User: The lone tryptophan of the ribonuclease P protein component from Actinomycetota lies on a strand, among nonpolar and positively charged residues. How does this antibody Fv meet that site?

Target: MIDRCTLKSDFASISQGKRLNGRILWMMFAPDPNISNPRFAFAFNRKIGNAVYRNLLRRRVKSCLNDENMNIRTGRYLIGSRRNARSITYSQICDDMSLLLARAENV

Starting design: VH: EVQLLESGPGLVKPSQTLSLTCTVSGGSISSSDYLWSWIRQHPGKGLEWIGYIDHSGSTDYNPSLKSRVAMSVDTSKNQFSLTLSSVTAADTAVYYCARLKNTGLKDIIWGQGTLVTVSS VL: DIQMTQSPSSLSASVGDRVTIACRASQSIYGFLNWYQQKPGKAPKLLIYAASILQSGVPSRFSGSGSGTDFTLTISSVRPEDFATYFCQQVTPETSTFGQGTKVDIK

Backbone model:
Amino acid sequence: MIDRCTLKSDFASISQGKRLNGRILWMMFAPDPNISNPRFAFAFNRKIGNAVYRNLLRRRVKSCLNDENMNIRTGRYLIGSRRNARSITYSQICDDMSLLLARAENV
Amino acid sequence: EVQLLESGPGLVKPSQTLSLTCTVSGGSISSSDYLWSWIRQHPGKGLEWIGYIDHSGSTDYNPSLKSRVAMSVDTSKNQFSLTLSSVTAADTAVYYCARLKNTGLKDIIWGQGTLVTVSS
Amino acid sequence: DIQMTQSPSSLSASVGDRVTIACRASQSIYGFLNWYQQKPGKAPKLLIYAASILQSGVPSRFSGSGSGTDFTLTISSVRPEDFATYFCQQVTPETSTFGQGTKVDIK
């Protein structure tokens, strides 16, 4: 189960988190063993695509994160895109997200 | 203790390539804990971020400069470098190298800055 | 992409005055904001990171506040060494931009 980052304290924690780069996505991660579920926010700005594309990308990443095979360390996450990725497949997004989550285990 | 020093030509002709090197002393460029950056300041104006590079050579560049800029690391010399191609007078600035702590993007250390003038 | 607008562009203050400088982002940068002080001929000096956290060695008369798009730097009681130019900087993982600066002069 994953939650949304909604509190001022969530974003303050993320601002002090570690920056991790994938091929497609970037991630800020701040570990917190004291919260019940991982908390996520998305920073897909207009330069990566129009609103339809940004919403699609957000939904795809959320779908990857809800996969039962994903191991998600408790903490706060901010996910963004490194590039305009109109031709990028769902499988490529999930592979990139899995890599980033594996790197988060070592933070 | 950690110090950064910019080096390179102070005068570059229009259309040529500007090349700068930042030498790091008192610390290691190989650490995954830091990002290495170039920032410039135009005469009498504000600061402009150029890009950053990590220990592995992964880069992110200012979109306005991305087509002309390249950065690299040389871990054996404890240096990182900047090239900016096809320069014009608008590229005249003081160029700073900097180190940022990757966690929180804090604890920034600046070099002393080097003036690069683009003029015929 | 993300524009940072500082206000005012300059101000005059007497020693002991309270000084307030504003910085506005064109879109949410959460808490990814730094404040710098710069004196002539010198590199900028980091004062505040993550919008509100004081950098080590910086006097407590400096404080920062804000989140999202609106941010403030405050000097509670200006001292002679505080007359300088101040910059805000957004530092999201994919980009960074600076405000145009605010010059604080002796009245």
């Amino acid at each position: 189960m994953i939650d949304r980052c909604t509190l001022k304290s969530d974003f303050a924690s993320i601002s002090q988190g570690k920056r991790l780069n994938g091929r497609i996505l970037w991630m800020m991660f701040a570990p917190d063993p004291n919260i019940s579920n991982p908390r996520f926010a998305f920073a897909f700005n207009r330069k990566i695509g129009n609103a339809v594309y940004r919403n699609l990308l957000r939904r795809r990443v959320k779908s990857c994160l809800n996969d039962e095979n994903m191991n998600i360390r408790t903490g706060r996450y901010l996910i963004g895109s490194r590039r305009n990725a109109r031709s990028i497949t769902y499988s490529q997004i999930c592979d990139d997200m899995s890599l980033l989550l594996a790197r988060a285990e070592n933070v | 203790e950690v110090q950064l020093l910019e080096s390179g030509p102070g005068l570059v002709k229009p259309s040529q390539t500007l090349s700068l090197t930042c030498t790091v002393s008192g610390g290691s460029i190989s650490s995954s804990d830091y990002l290495w950056s170039w920032i410039r300041q135009h005469p009498g104006k504000g600061l402009e971020w150029i890009g950053y590079i990590d220990h592995s050579g992964s880069t992110d560049y200012n979109p306005s400069l991305k087509s002309r800029v390249a950065m690299s690391v040389d871990t054996s010399k404890n240096q990182f470098s900047l090239t900016l191609s096809s320069v014009t007078a608008a590229d005249t600035a003081v160029y700073y190298c900097a180190r940022l702590k990757n966690t929180g993007l804090k604890d920034i250390i600046w070099g002393q800055g080097t003036l690069v003038t683009v003029s015929s | 992409d993300i524009q940072m607008t500082q206000s005012p562009s300059s101000l005059s203050a007497s020693v002991g005055d309270r000084v307030t400088i504003a910085c506005r982002a064109s879109q949410s940068i959460y808490g990814f904001l730094n404040w710098y002080q710069q004196k002539p001929g010198k590199a900028p000096k980091l004062l505040i990171y993550a919008a509100s956290i004081l950098q080590s060695g910086v006097p407590s008369r400096f404080s920062g506040s804000g989140s999202g798009t609106d941010f403030t730097l405050t000097i509670s009681s200006v001292r002679p060494e505080d007359f300088a130019t101040y910059f805000c900087q957004q530092v999201t993982p994919e980009t960074s931009t600076f405000g145009q600066g605010t010059k604080v002069d002796i009245k």

Advisor: The structures are modeled, and every verdict on binding is a prediction drawn from them, not a measurement. Numbering runs sequentially along each chain; residues marked heavy or light are the antibody's, and the rest are the target's.

That tryptophan, Trp26, meets light Pro93 and light Glu94. Light Tyr30 and light Phe32 cover a nonpolar patch around Leu78, while heavy-chain loops reach Arg19 and Arg82.

User: Do light Gly31 to Arg and light Phe32 to Met compromise binding relative to the start?

Advisor: Yes, predicted binding is weaker, so the start remains the working design. In CDR-L1, the glycine backbone hydrogen-bonds to Ser15, and the phenylalanine rests against Ile14, Ser15, Met28 and Leu78. The variant has no reliable pose, but arginine may crowd the helix, and methionine may cover less than a ring.

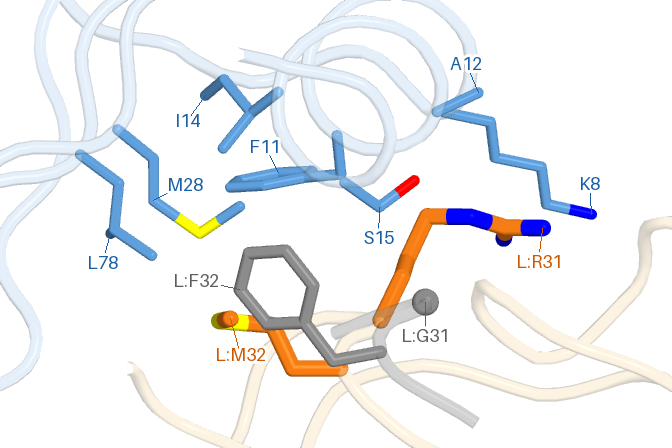
Light Gly31 to Arg and light Phe32 to Met near Ser15, Met28 and Leu78, with old side chains gray, new ones orange and target residues blue. Here and below, any dashes link polar atoms that lie close in one sampled model; the text goes by what most predictions agree on, which may be fewer bonds.

User: Tell me plainly whether heavy Asn102 to Gly with heavy Gly104 to Lys helps or harms.

Advisor: It harms predicted binding greatly, so neither stays. These CDR-H3 positions originally hydrogen-bond to the backbones of Arg19 and Gly17, respectively. The new design cannot be placed confidently; plausibly it loses the asparagine's grip while bringing positive charge toward an already positive surface.

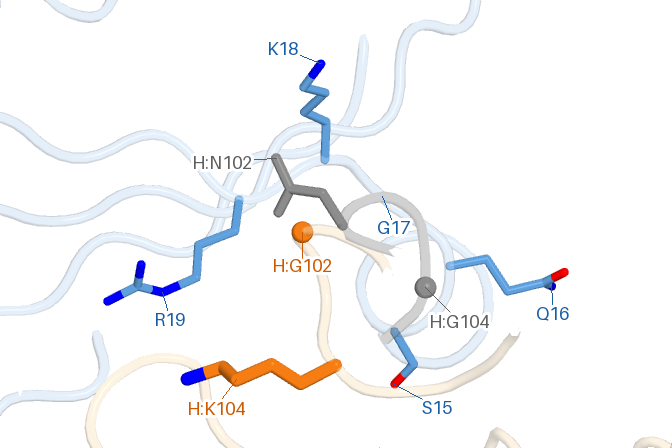
Heavy Asn102 to Gly and heavy Gly104 to Lys, laid onto the earlier pose beside Gly17, Lys18 and Arg19.

User: Tell me if heavy Leu35 to Phe with heavy Asn102 to Arg compromises binding.

Advisor: No, predicted binding is about the same, and the working design stands. The CDR-H1 phenylalanine leans on Arg19, which leucine only grazes. The new arginine keeps the bond to Arg19's backbone and adds contact with Lys18. Perhaps offsetting this, heavy Lys66 nears the like-charged Arg83, and light Tyr30 loses its hydrogen bond to Phe42.

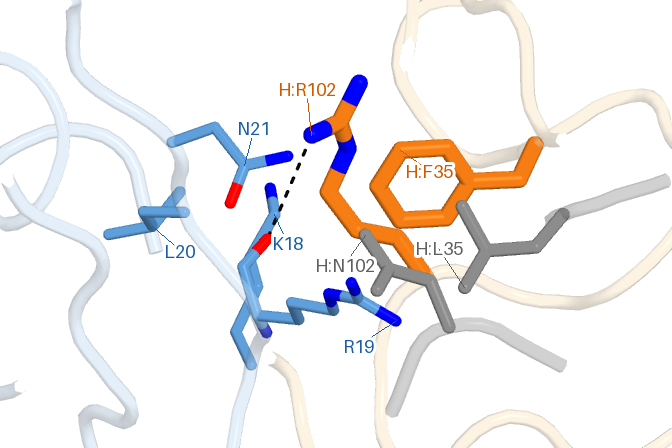
Heavy Leu35 to Phe and heavy Asn102 to Arg beside Lys18 and Arg19.

User: Would you keep or drop heavy Gly104 to Pro with light Glu94 to Pro?

Advisor: Keep it; predicted binding improves greatly, making this the working design. The heavy proline trades a backbone bond with Gly17 for packing against Gln16. The light proline, in CDR-L3, stays against Trp26 but gives up glutamate's hydrogen bonds to Trp26 and Asn45. Two more light-chain hydrogen bonds disappear, so the contacts alone hardly explain the gain. Proline restricts the backbone and may hold these loops in a suitable shape, though neither swap can be credited separately.

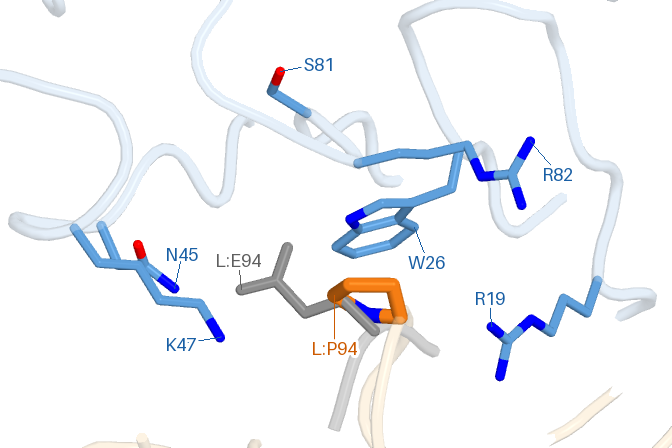
Light Glu94 to Pro beside Trp26 and Asn45.

User: Does heavy Asn102 to Gly with light Pro94 to Leu represent an improvement?

Advisor: No, a large predicted regression, and it is dropped. In the working design, the asparagine touches Lys18 and bonds to Arg19's backbone, while the proline lies against Trp26. No dependable pose emerges without them. Both replacements allow more backbone motion, which may unsettle the loops.

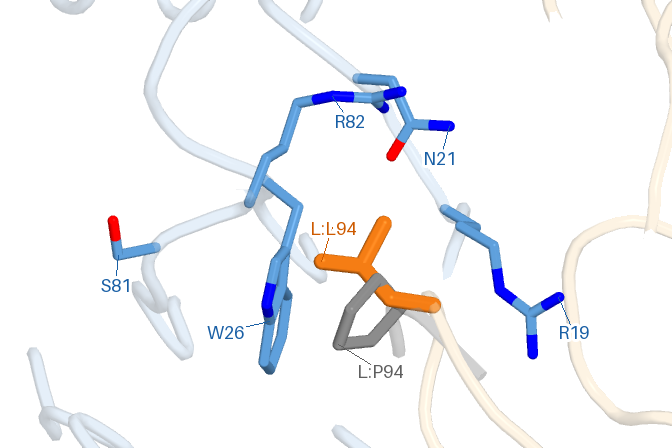
Light Pro94 to Leu near Arg19, Trp26 and Arg82.

User: Hypothetically, would heavy Ser58 to Tyr with light Ile53 to Trp make binding worse or better?

Advisor: Worse, by prediction, so both are set aside. In CDR-H2, serine's hydrogen bond to Arg82 gives way to tyrosine contacts with Asn21, Gly22 and Arg23. In CDR-L2, tryptophan keeps isoleucine's contact with Gln16 and adds a hydrogen bond, while heavy Asp54 gains one to Asn21. The Arg82 bond may matter more than these additions.

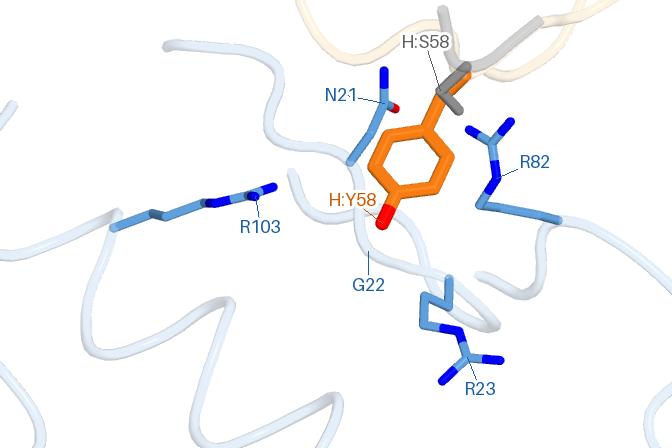
Heavy Ser58 to Tyr among Asn21, Gly22, Arg23 and Arg82.

User: Do heavy Asn102 to Arg and heavy Thr103 to Ile compromise binding relative to the working design?

Advisor: Yes, severely in the prediction, so neither is kept. Both original residues touch Lys18, the asparagine also holds Arg19's backbone, and the variant's placement is uncertain. Charge repulsion is possible, but the same arginine is tolerated alongside heavy Leu35 to Phe, so the isoleucine or the loop's new proline may matter.

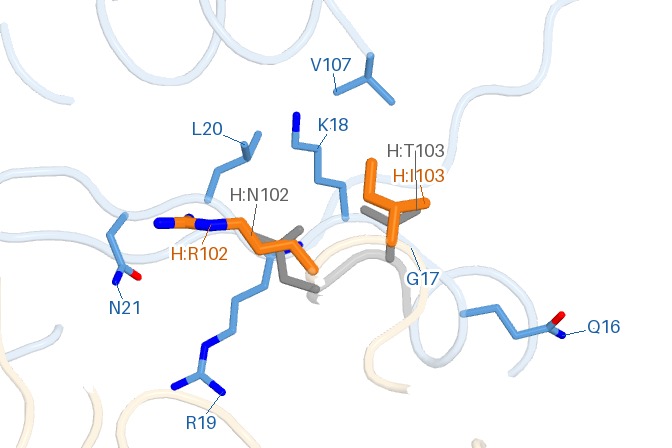
Heavy Asn102 to Arg and heavy Thr103 to Ile near Lys18 and Arg19.

User: Does heavy Asp54 to Gln with heavy Thr103 to Asp help or harm?

Advisor: Neither, really; predicted binding holds level, and the working design is unchanged. Glutamine turns a glancing contact with Asn21 into a hydrogen bond. The new aspartate only brushes Lys18, where threonine packs, and contacts fade between heavy Tyr52 and Arg19 and between heavy Asn102 and Lys18. Gains and losses may cancel.

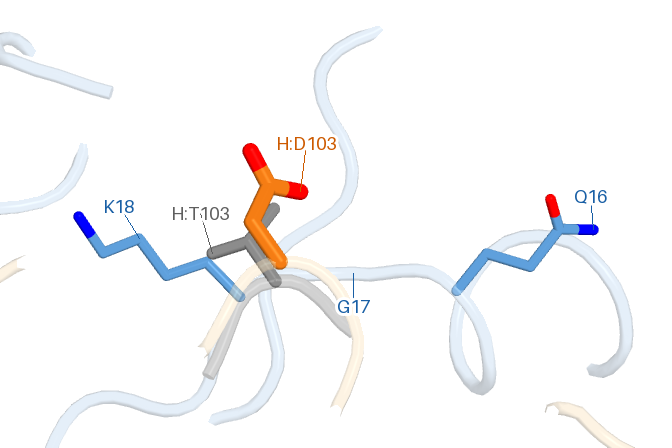
Heavy Thr103 to Asp beside Gln16, Gly17 and Lys18.

User: Tell me if heavy Tyr52 to Trp with light Pro93 to Arg compromises binding.

Advisor: Yes, predicted binding is badly compromised, and both are discarded. The tyrosine lies against Arg19, and the proline nestles among Arg19, Trp26 and Met28. With no trustworthy new pose, the cause is an inference: a long, positive side chain probably fits poorly beside Arg19, and the larger ring may add crowding.

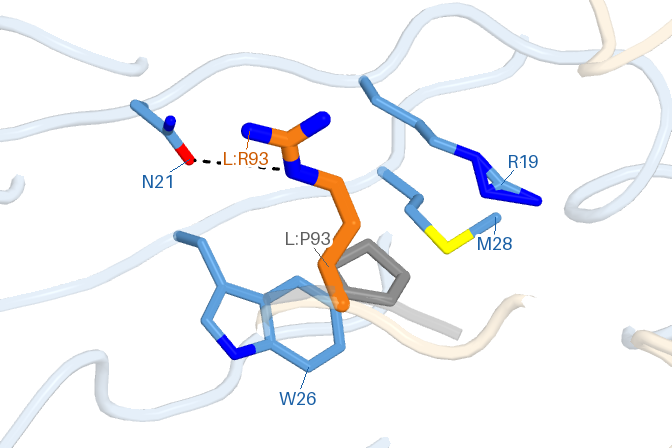
Light Pro93 to Arg among Arg19, Trp26 and Met28.

User: Would you keep or drop light Phe32 to Met with light Pro94 to Glu?

Advisor: Drop it; predicted binding suffers. Methionine retains Ser15 and Met28 but loses the ring's contacts with Ile14 and Leu78. Glutamate stays against Trp26 and restores hydrogen bonds to it and Asn45. However, heavy Asp33 loses a salt bridge to Lys18, and heavy Leu35 and heavy Tyr52 come off Arg19. The recovered bonds apparently cannot repay those losses.

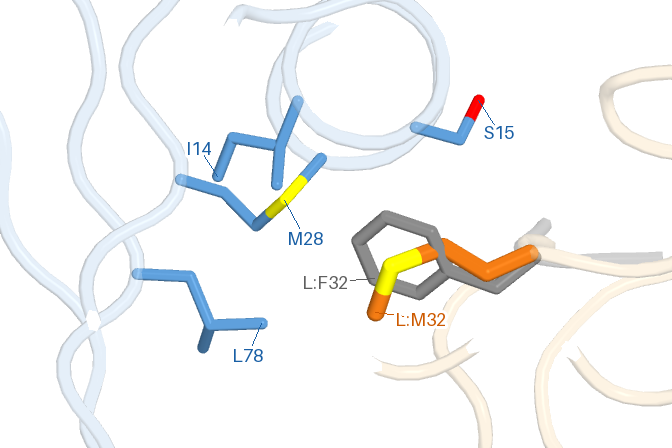
Light Phe32 to Met beside Ile14, Ser15, Met28 and Leu78.

User: Is heavy Asn102 to Arg with light Pro93 to Leu an improvement?

Advisor: No, a steep predicted regression, so the working design stays. Both original residues engage Arg19, the asparagine by hydrogen bonding and the proline by packing. The variant finds no convincing pose, perhaps because both chains' hold on that residue is disturbed at once.

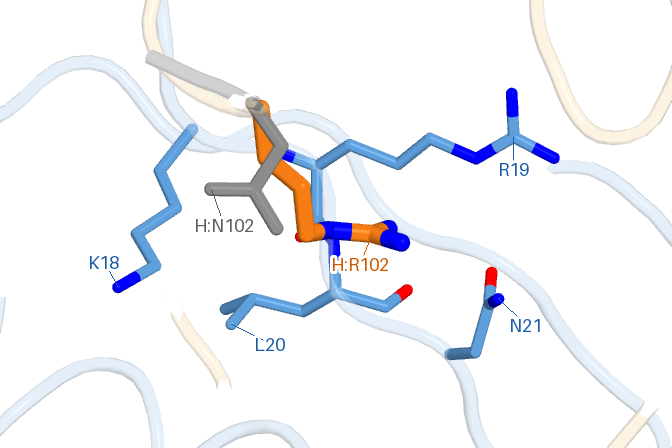
Heavy Asn102 to Arg, laid onto the earlier pose near Lys18 and Arg19.

User: Would heavy Tyr52 to Pro with light Tyr30 to Asn make binding worse or better?

Advisor: Far worse, as computed, so both tyrosines stay. The heavy one supports Arg19, and the light one covers Phe11, Ala43 and Leu78. The new contacts cannot be assigned reliably, but neither replacement offers a broad aromatic face, and proline may also distort CDR-H2.

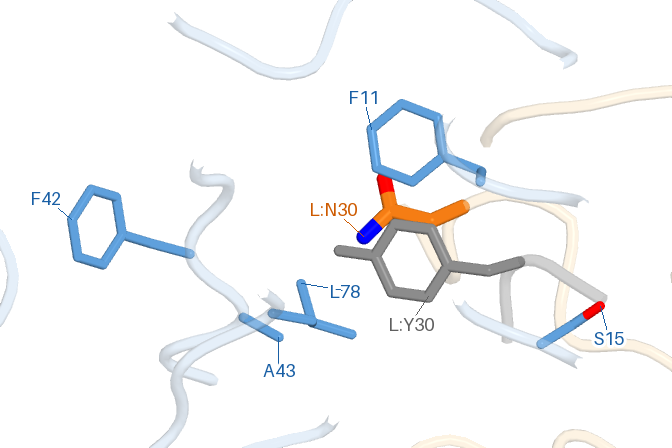
Light Tyr30 to Asn near Phe11, Ala43 and Leu78.

User: Do light Ile53 to Asn and light Pro94 to Gln compromise binding?

Advisor: Yes, predicted binding weakens, and neither carries forward. Asparagine scarcely reaches Gln16, where isoleucine packs. Glutamine keeps the Trp26 contact, adds a hydrogen bond to it and touches Arg82. Despite further polar gains elsewhere, Arg19 loses packing from heavy Leu35, heavy Tyr52 and light Pro93. This echoes the glutamate design, suggesting that light Pro94 helps seat both chains around Arg19.

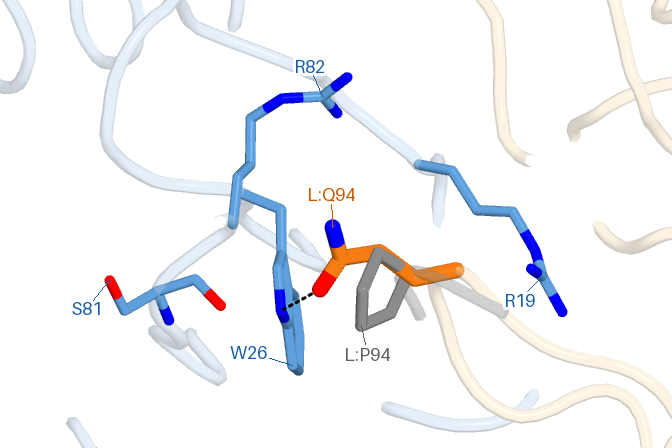
Light Pro94 to Gln beside Arg19, Trp26 and Arg82.

User: Tell me plainly whether heavy Ser32 to Asp with heavy Ser56 to Glu helps or harms.

Advisor: It helps predicted binding, and this becomes the working design. In CDR-H1, aspartate hydrogen-bonds through its backbone to Lys18, which serine only skims. In CDR-H2, glutamate forms a salt bridge with Arg103 from a position with no steady contact before. Negative charge plausibly suits this positive edge, though the two contributions cannot be separated.

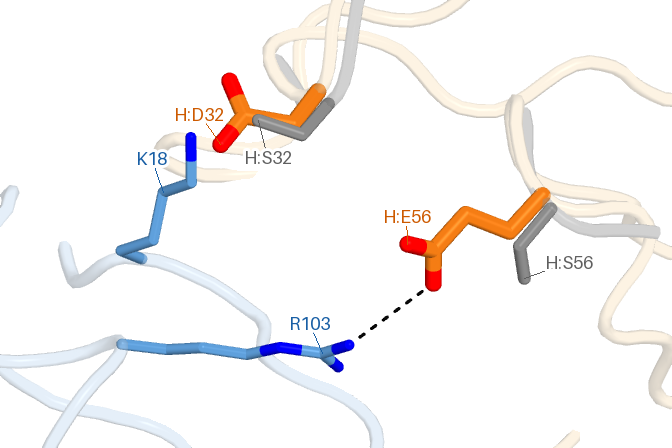
Heavy Ser32 to Asp and heavy Ser56 to Glu with Lys18 and Arg103.

User: Tell me if heavy Pro104 to Lys with light Pro93 to Leu compromises binding.

Advisor: Yes, predicted binding falls sharply, so both prolines remain. The heavy one rests on Ser15 and Gln16; the light one touches Arg19, Trp26 and Met28, with a backbone hydrogen bond to Trp26. The variant's pose is unresolved. Lysine may be repelled near Lys18, and leucine, though nonpolar, lacks proline's compact ring.

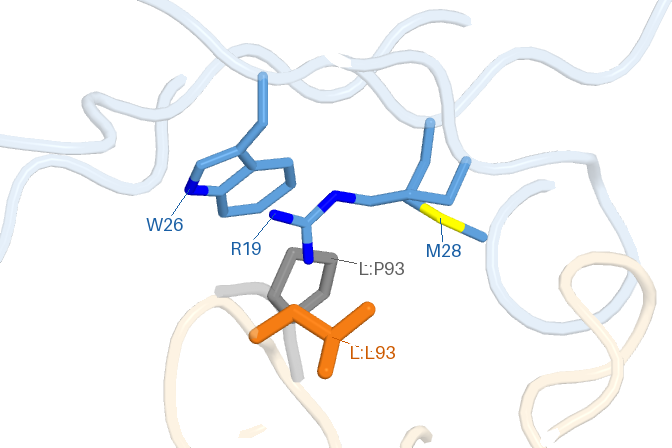
Light Pro93 to Leu among Arg19, Trp26 and Met28.

User: Would you keep or drop heavy Thr59 to Asn with light Tyr30 to Asn?

Advisor: Drop it; predicted binding suffers greatly. The heavy swap preserves its backbone hydrogen bond to Arg82. The light swap keeps Phe11 but loses Ala43 and Leu78, making the missing aromatic ring the likelier cause, although no design isolates it.

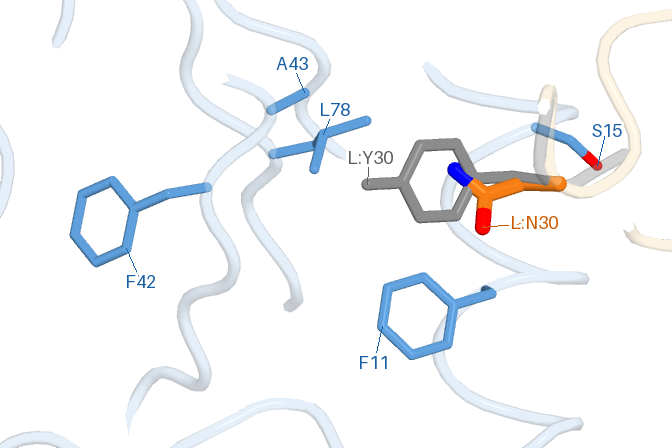
Light Tyr30 to Asn beside Phe11, Ala43 and Leu78.

User: Which design comes out best overall?

Advisor: The one carrying heavy Ser32 to Asp, heavy Ser56 to Glu, heavy Gly104 to Pro and light Glu94 to Pro. It is predicted to bind far better than the start, with a confidently modeled interface.

Final design: VH: EVQLLESGPGLVKPSQTLSLTCTVSGGSISSDDYLWSWIRQHPGKGLEWIGYIDHEGSTDYNPSLKSRVAMSVDTSKNQFSLTLSSVTAADTAVYYCARLKNTPLKDIIWGQGTLVTVSS VL: DIQMTQSPSSLSASVGDRVTIACRASQSIYGFLNWYQQKPGKAPKLLIYAASILQSGVPSRFSGSGSGTDFTLTISSVRPEDFATYFCQQVTPPTSTFGQGTKVDIK

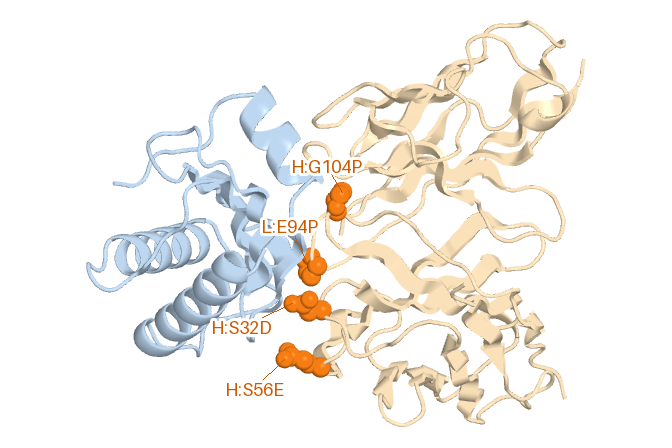
The whole final complex, with the target pale blue, the binder pale orange and side chains that differ from the start as orange spheres.

User: What does this target want from a binder?

Advisor: Since the swaps come in pairs, single-position preferences are inferences. The predictions favor aromatic rings, light Tyr30 and light Phe32, over the patch formed by Phe11, Ile14, Met28 and Leu78. They favor compact, rigid residues nearby: light Pro93 and light Pro94 against Trp26, and heavy Pro104 against Ser15 and Gln16.

Arg19 appears best held by packing from heavy Leu35 and heavy Tyr52, with heavy Asn102 bonding to its backbone. Around it, the models favor acids facing the target's positive charges: heavy Asp32 and heavy Asp33 at Lys18, heavy Glu56 at Arg103, and heavy Asp60 at Arg82, supported by the small, polar heavy Ser58.

The predictions argue against removing the aromatic rings, replacing the prolines with longer side chains, or adding positive charge near Lys18 and Arg19, which is neutral at best. They also disfavor extra hydrogen bonds that come at the expense of packing around Arg19.